Mutating a minibinder against the UPF0102 protein DEO39_01935

The target is the UPF0102 protein DEO39_01935 from a Clostridiales bacterium.

Target sequence: MTRNQDIGKHSEEYVAQYLERRGARILARNYSVHNVGEIDIICVYKEKILVIEVKSRDFRTRYGTPEESVTKSKQQKIMRTMLDYCRENDIRLECVSYYVAGVIHDEAGRILNVQFTSFI

Starting binder, 72 residues: RRRRLSSRRRARRAARRRLRRVRARAPPSARVTARLWEFDLDGRRVYVLWLSIETGDEKRSFQLELDLEADQ

This is the structural model for those sequences.
């Protein structure tokens, strides 16, 4: 396991725990549909279904531009993947919102902050 | 090609109808934008209308799947 893979896995775990501490219930992690796409986290929060894409960032690299957060192509794949999830689980799309969880870490890989930004 | 154009035309009509309803209920100062997404779901066309309502610094978004058969 490479250092970057360790940081990414640690970030995703941190975000999942962060969401649970705030009262969310995790419905799925690393949900994927073959040849379609992947979703990092799906959870329920205050009667809303949240789709979370986790992005790790060094503290010296603040937020990127909207284009650097989630590309249009990635947005399409995430939405398409979520359509499958919703049909399998009888979830209405009106209840679904999409966020990027930007995880800010220091040079040692310690997580300093997490910030959520809608990306659709 | 005729089937695809008919389906997309109906989707645009449904989207415009829904957008008009949203704009009518939104505050006059709100900026309402819409985006129509098209997906191929196992050989079937699925259309999702994404709506964004911005008032001052507040932004609310939601999406819905358009039911083209219900428009008949």
């Amino acid at each position: 396991m490479t250092r970057n893979q360790d940081i990414g896995k640690h970030s995703e775990e941190y975000v999942a725990q962060y969401l649970e501490r705030r009262g969310a219930r995790i419905l799925a992690r690393n949900y994927s549909v073959h040849n379609v796409g992947e979703i990092d986290i799906i959870c329920v929060y205050k009667e809303k279904i949240l789709v979370i894409e986790v992005k790790s960032r060094d503290f010296r690299t603040r937020y990127g531009t909207p284009e650097e957060s989630v590309t249009k192509s990635k947005q399409q794949k995430i939405m398409r993947t979520m359509l499958d999830y919703c049909r399998e689980n009888d979830i209405r799309l009106e209840c679904v919102s999409y966020y990027v969880a930007g995880v800010i870490h220091d040079e040692a890989g310690r997580i300093l902050n997490v910030q959520f930004t809608s990306f659709i | 090609r005729r089937r695809r154009l008919s389906s997309r035309r109906r989707a645009r009509r449904a989207a415009r109808r829904r957008l008009r309803r949203v704009r009518a209920r939104a505050p006059p100062s709100a900026r309402v934008t819409a985006r129509l997404w098209e997906f191929d779901l196992d050989g079937r066309r699925v259309y999702v209308l994404w709506l964004s309502i911005e008032t001052g610094d507040e932004k609310r978004s939601f999406q819905l799947e358009l039911d083209l058969e219900a428009d008949q």

The target site includes a helical stretch carrying Gln75, Gln76, Met79, Arg80, Leu83 and Arg87, then Leu93 and Glu94, a strand from Val96 to Tyr99, and the chain's end, Ser118 to Ile120. All structures and effects here come from calculation, and none has been measured. Each round mutates the reference, meaning the best binder so far.

Round 1. What does p.Trp50Phe/p.Gln63Ala do in the second and third strands of the starting binder, which the model cannot place reliably on the target?

Prediction: Computed affinity increases, and this design becomes the reference. Phe50 lies against target Met79, Tyr98, Phe119 and Ile120, and Ala63 against Met79 and Leu93. Smaller nonpolar side chains probably fit this hydrophobic patch better, though neither mutation can be credited alone.

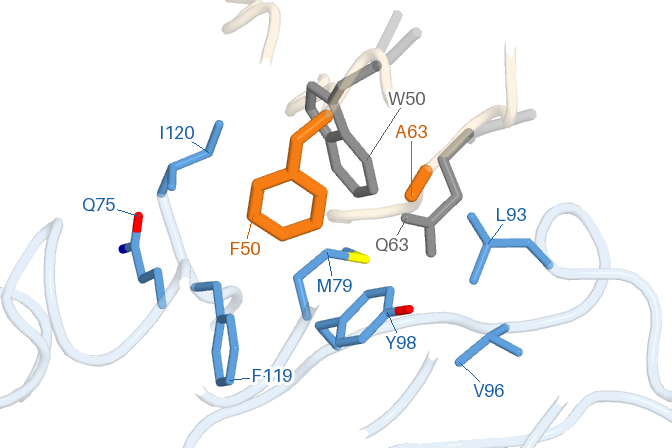
Mutations p.Trp50Phe/p.Gln63Ala near target Met79, Leu93 and Tyr98, with old side chains gray, new ones orange and target residues blue. The close-ups each come from a single predicted structure, whose polar contacts are dashed; some don't hold up in repeat predictions, and the text doesn't count them.

Round 2. Binder Arg18, in the first helix, grazes target Glu94, while Val48, in the second strand, rests on target Met79, Leu83 and Leu93. How does p.Arg18Lys/p.Val48Ala fare?

Prediction: The pair is strongly disfavored by the calculation, and no reliable binding mode remains. Alanine may be too short to fill the hydrophobic space that valine occupies.

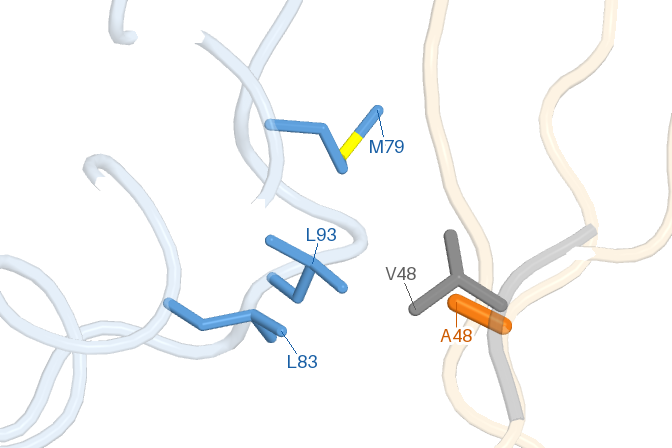
Mutation p.Val48Ala beside target Met79, Leu83 and Leu93.

Round 3. In the binder's third strand, Ser61 hydrogen-bonds to target Tyr98, Ser118, Phe119 and Ile120, and Phe62 brushes target Val96 to Tyr98. What follows from p.Ser61Thr/p.Phe62Val?

Prediction: Modelled affinity decreases. Thr61 keeps only target Ile120, and Val62 meets target Glu94. Binder Ala63 gains a backbone bond to Glu94, but Arg35 and Phe50 lose target Gln75 and Tyr98, respectively. Adjacent beta-branched residues may shift how the strand sits.

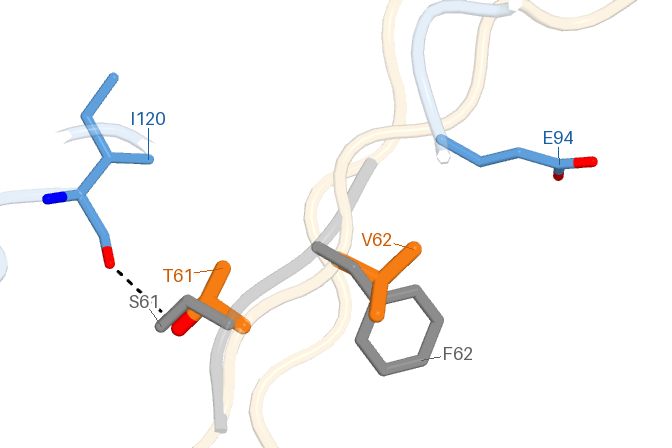
Mutations p.Ser61Thr/p.Phe62Val, with the designs superimposed, near target Glu94 and Ile120.

Round 4. Binder Leu41, in the first strand, contacts target Leu83, and Ser52, in the second, contacts target Ile120. What is the effect of p.Leu41Val/p.Ser52Asn?

Prediction: The pair is predicted to be beneficial and is carried forward. Val41 leans on target Arg80 and Asn52 stays against Ile120, although binder Lys59 loses its hydrogen bond there. The compact valine plausibly fits better beside the target helix.

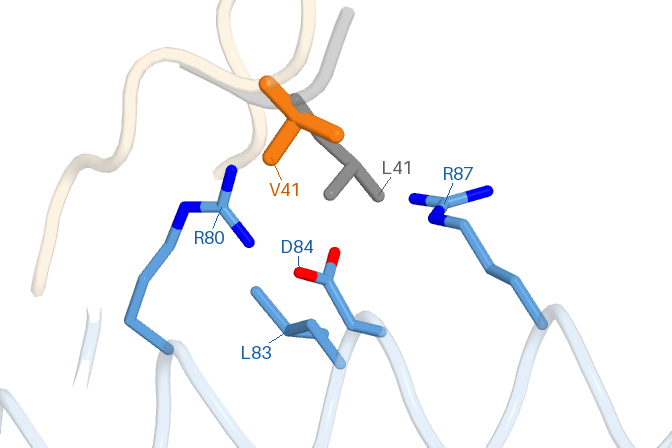
Mutation p.Leu41Val among target Arg80, Leu83 and Arg87.

Round 5. Binder Ser61 hydrogen-bonds to the backbone of target Tyr98 and Phe119. What happens with p.Ser61Asn?

Prediction: The mutation is predicted to stabilize the complex and joins the reference. Asn61 touches and hydrogen-bonds to target Ser97 and Tyr98. Binder Ala63 pairs its backbone with that of target Glu94, and binder Arg35 no longer sits near the like-charged target Lys72. The longer amide appears to seat the strand better.

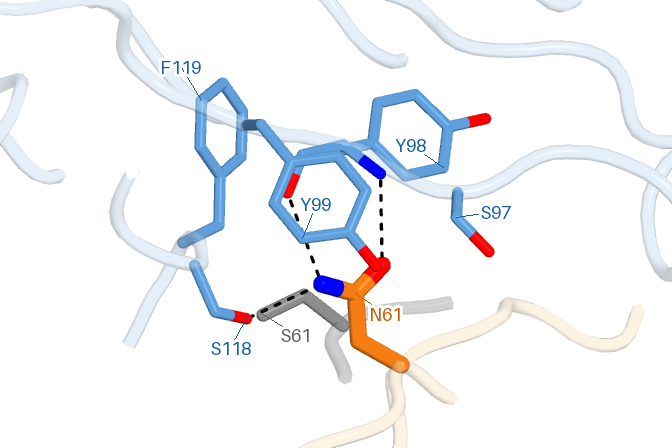
Mutation p.Ser61Asn beside target Ser97, Tyr98 and Phe119.

Round 6. Binder Asn52 now only skims target Ile120. How does p.Asn52Pro compare?

Prediction: The variant is less likely to bind, by the model. Pro52 skims the same residue and some contacts appear elsewhere, but binder Val48 leaves target Met79, Phe50 leaves target Phe119, and Asn61 loses its bond to target Ser97. Proline lacks a backbone NH and may distort the sheet.

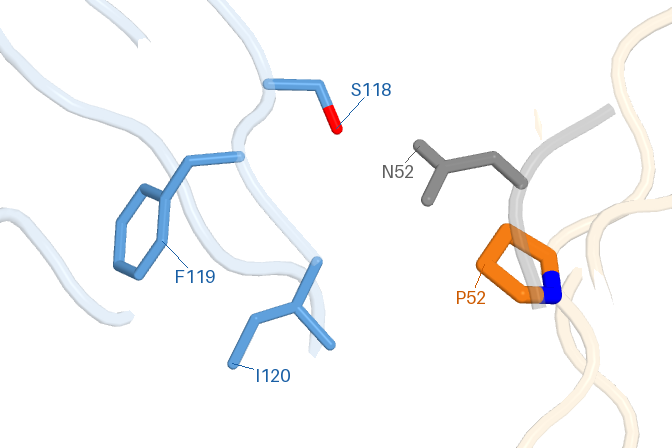
Mutation p.Asn52Pro near target Ser118, Phe119 and Ile120.

Round 7. Neither Arg10, in the binder's first helix, nor Arg60, in its third strand, has a lasting target contact. Does p.Arg10Gln/p.Arg60Ser matter?

Prediction: The pair is predicted to be neutral, so the reference stands. Gln10 stays clear, Ser60 grazes target Tyr99, and binder Arg35 touches target Lys72. Both mutated positions seem peripheral.

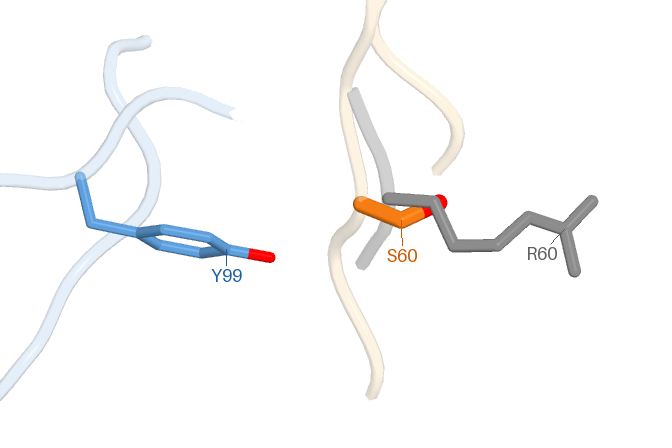
Mutation p.Arg60Ser beside target Tyr99.

Round 8. Binder Glu54, in the second strand, lacks a regular target partner, as does Arg60. What about p.Glu54Arg/p.Arg60Ser?

Prediction: Computed affinity is essentially unchanged, and neither mutation is kept. Ser60 again brushes target Tyr99. Arg54 finds no partner, which probably explains why the charge reversal is tolerated.

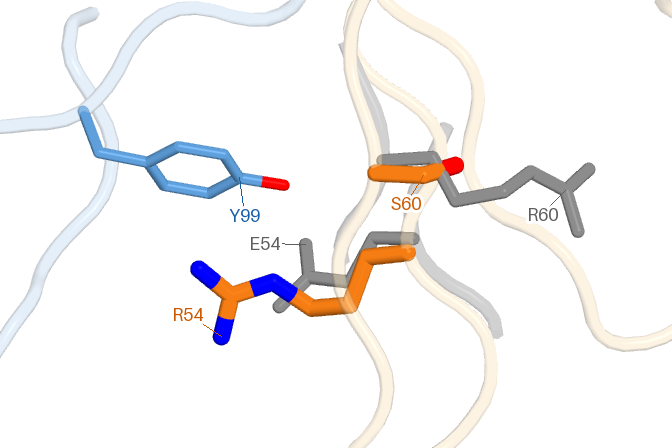
Mutations p.Glu54Arg/p.Arg60Ser shown with target Tyr99.

Round 9. On the binder's third strand, Lys59 lightly touches target Tyr99, and Phe62 lies against target Glu94. What does p.Lys59Ala/p.Phe62Val do?

Prediction: Modelled affinity decreases sharply. Ala59 has no lasting contact and Val62 still meets Glu94, so the contacts do not explain so large a drop. Val62 also features in round 3, which casts suspicion on it without isolating it.

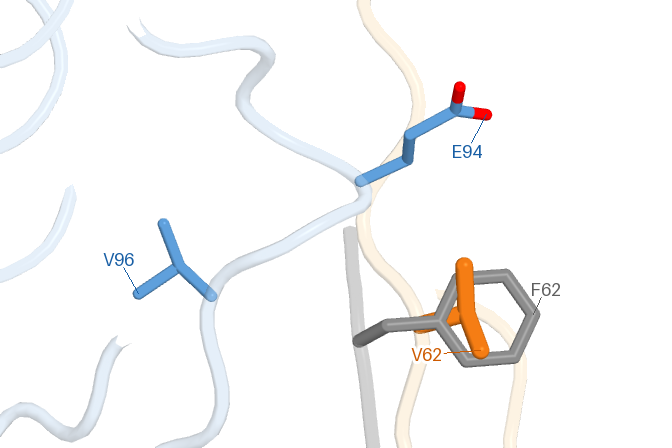
Mutation p.Phe62Val near target Glu94 and Val96.

Round 10. Binder Arg35, in the first strand, hydrogen-bonds to target Gln75, and Asn61 to target Ser97 and Tyr98. How does the complex respond to p.Arg35Val/p.Asn61Leu?

Prediction: The pair is predicted to destabilize it severely, leaving the binder's placement uncertain. Neither new side chain can form hydrogen bonds, a likely cause at either position or both.

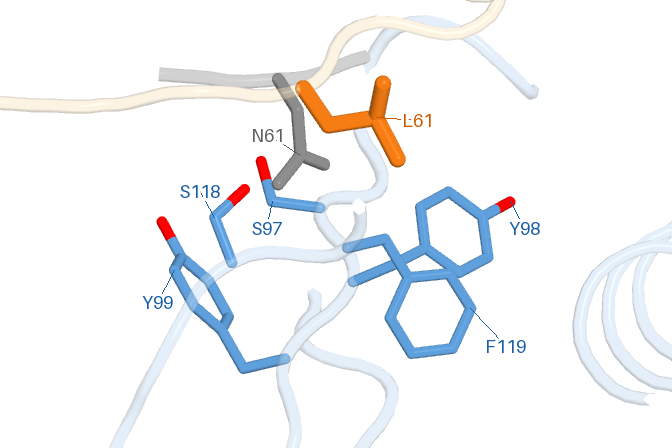
Mutation p.Asn61Leu, overlaid on the reference pose, near target Ser97 and Tyr98.

Round 11. Binder Trp37, in the first strand, covers target Gln75, Gln76 and Met79, while Leu64, in the third, grazes target Leu93 and Glu94. What comes of p.Trp37Thr/p.Leu64Gln?

Prediction: This design is far less likely to bind, by the model, which finds no convincing arrangement. Threonine probably cannot replace the broad indole ring, though Gln64 may contribute.

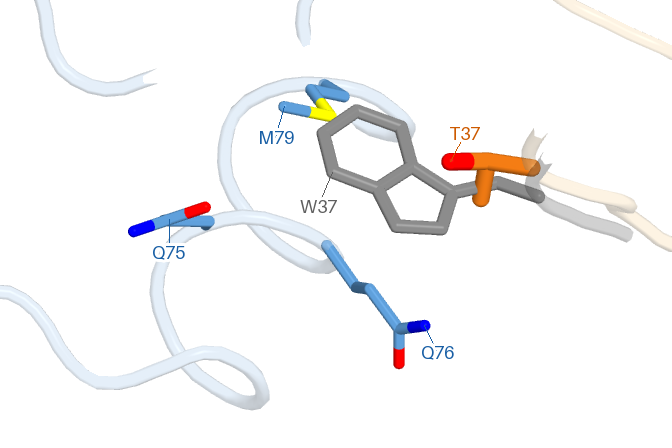
Mutation p.Trp37Thr beside target Gln75, Gln76 and Met79.

Round 12. Binder Phe39, in the first strand, nestles among target Gln76, Met79, Arg80 and Leu83, and Lys59 skims target Tyr99. How does p.Phe39Tyr/p.Lys59Arg fare?

Prediction: The calculation has no clear preference, and the reference stays. Tyr39 keeps the ring's contacts and hydrogen-bonds to the backbone of target Gln76, while Arg59 reaches target Ser118 and Ile120. Binder Asp40 loses its bond to target Arg80, perhaps offsetting these gains.

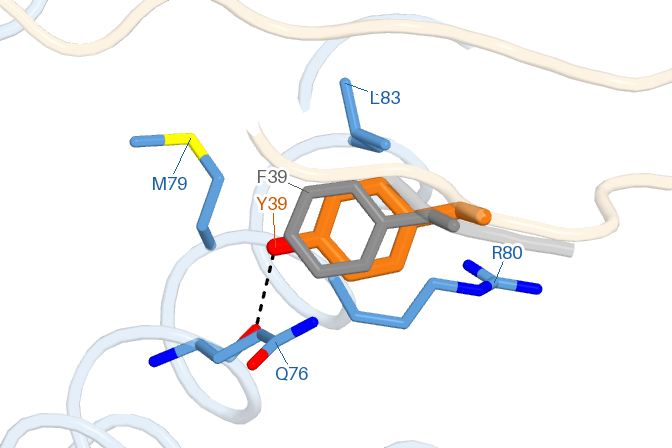
Mutation p.Phe39Tyr among target Gln76, Met79, Arg80 and Leu83.

Round 13. With binder Trp37 lying across target Gln75, Gln76 and Met79, what does p.Trp37Ser do alone?

Prediction: It is predicted to be highly deleterious, and the binder can no longer be placed with confidence. This isolates position 37 and suggests that its large ring anchors the binder on the helix.

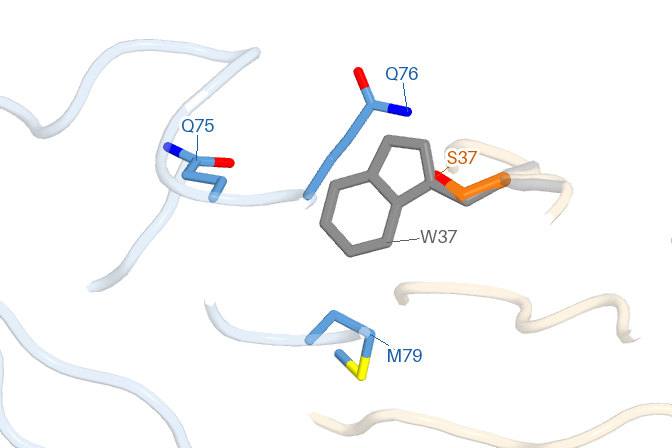
Mutation p.Trp37Ser, overlaid on the reference pose, near target Gln75, Gln76 and Met79.

Round 14. Binder Phe39 sits on the target helix around Met79, and Asp42, in a loop, forms a salt bridge with target Arg87. What follows from p.Phe39Arg/p.Asp42Gln?

Prediction: Computed affinity decreases steeply. The binder docks differently, with Arg39 bonding to the backbone of target Asn89 and forming a salt bridge with Asp90, and Gln42 grazing target Ile26. Losing both ring and acid presumably undoes the original fit.

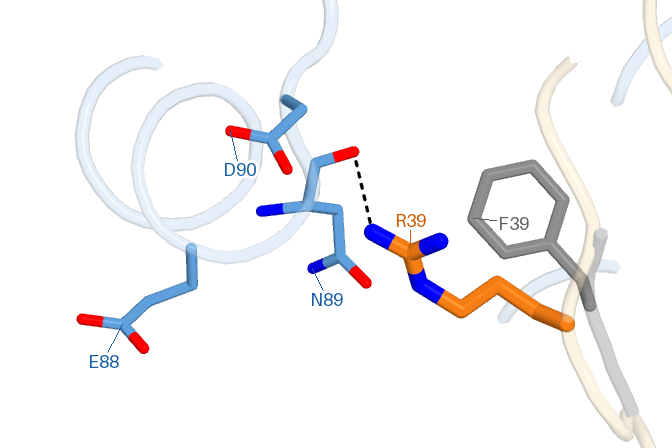
Mutation p.Phe39Arg, with the designs superimposed, near target Glu88, Asn89 and Asp90.

Round 15. Binder Val41 rests on target Arg80. What is the effect of the reversion p.Val41Leu?

Prediction: It is disfavored by the calculation, even though Leu41 touches both Arg80 and Arg87 of the target. This supports a role for valine in round 4, but the contacts do not show why.

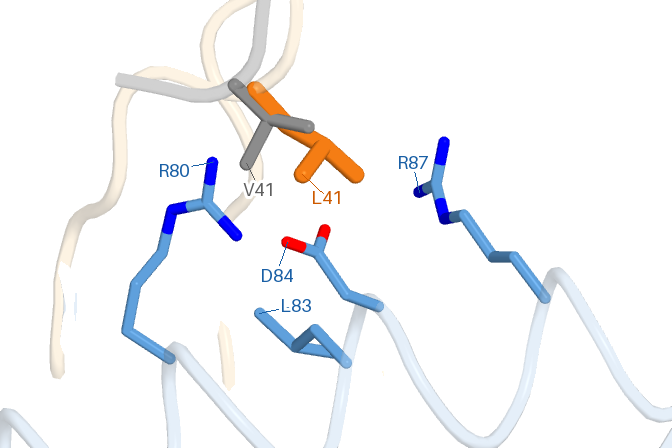
Mutation p.Val41Leu among target Arg80, Leu83 and Arg87.

Round 16. Binder Phe62 contacts target Glu94, and Leu64 brushes target Leu93 and Glu94. What happens with p.Phe62Tyr/p.Leu64Asp?

Prediction: The pair is predicted to destabilize the complex greatly, and no dependable pose emerges. Asp64 may be repelled by Glu94 and ill suited to the nonpolar Leu93, but the tyrosine cannot be cleared.

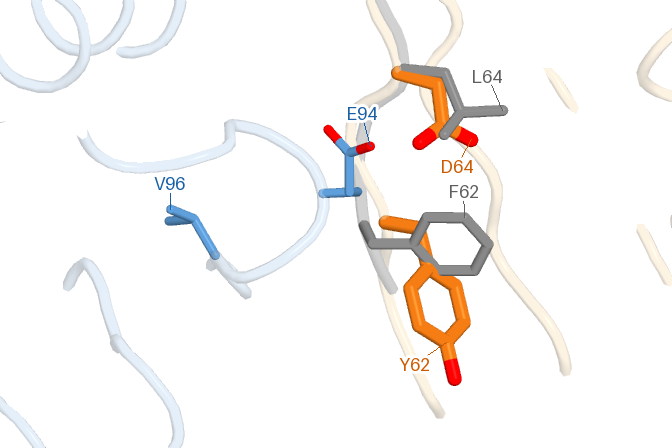
Mutations p.Phe62Tyr/p.Leu64Asp, overlaid on the reference pose, near target Glu94 and Val96.

Round 17. Binder Val41 meets target Arg80, and Lys59 grazes target Tyr99. How does p.Val41Leu/p.Lys59Leu compare?

Prediction: The pair is predicted to be neutral and is not kept. Leu41 stays on Arg80, while Leu59 touches target Thr117 and makes a backbone hydrogen bond to Tyr99. Binder Asp40 loses its bond to Arg80, Phe50 leaves target Met79, and Arg35 nears target Lys72. Given round 15, Leu59 may compensate for Leu41.

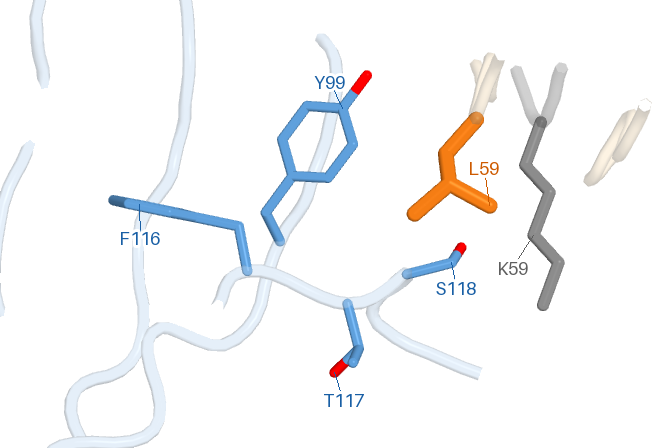
Mutation p.Lys59Leu near target Tyr99 and Thr117.

The best design carries p.Leu41Val/p.Trp50Phe/p.Ser52Asn/p.Ser61Asn/p.Gln63Ala, from rounds 1, 4 and 5. The calculation favors it far above the start and models its interface with confidence.

Final sequence: RRRRLSSRRRARRAARRRLRRVRARAPPSARVTARLWEFDVDGRRVYVLFLNIETGDEKRNFALELDLEADQ

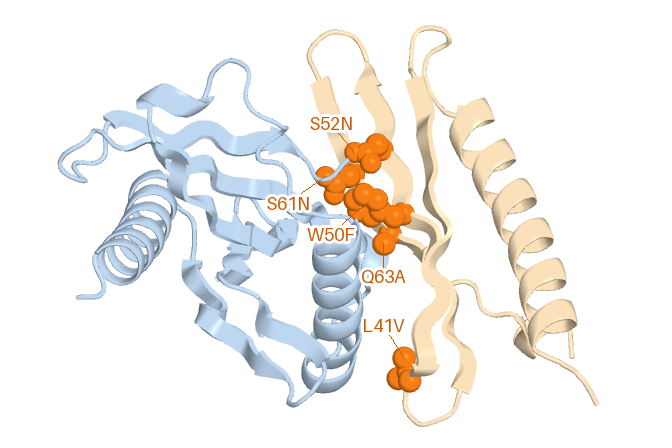
The whole final complex, with the target pale blue, the binder pale orange and side chains that differ from the start as orange spheres.

What does this target want from a binder? The predictions favor a sheet with a hydrophobic face over target Met79, Leu83 and Leu93. On the binder, that means tryptophan at 37, phenylalanine or tyrosine at 39, and valine rather than leucine at 41. Paired mutations also point to valine at 48, phenylalanine at 50 and 62, and a small alanine at 63. Around this face, the favored design has polar links from Asn61 to target Ser97 and Tyr98, from Arg35 to target Gln75, and from Asp42 to target Arg87.

The predictions disfavor a small residue at binder position 37 and proline at 52. With less certainty about individual causes, they also argue against alanine at 48, valine at 62, arginine at 39, polar or acidic residues at 64, and nonpolar replacements at 35 and 61. Binder positions 10, 54 and 60 appear to tolerate change.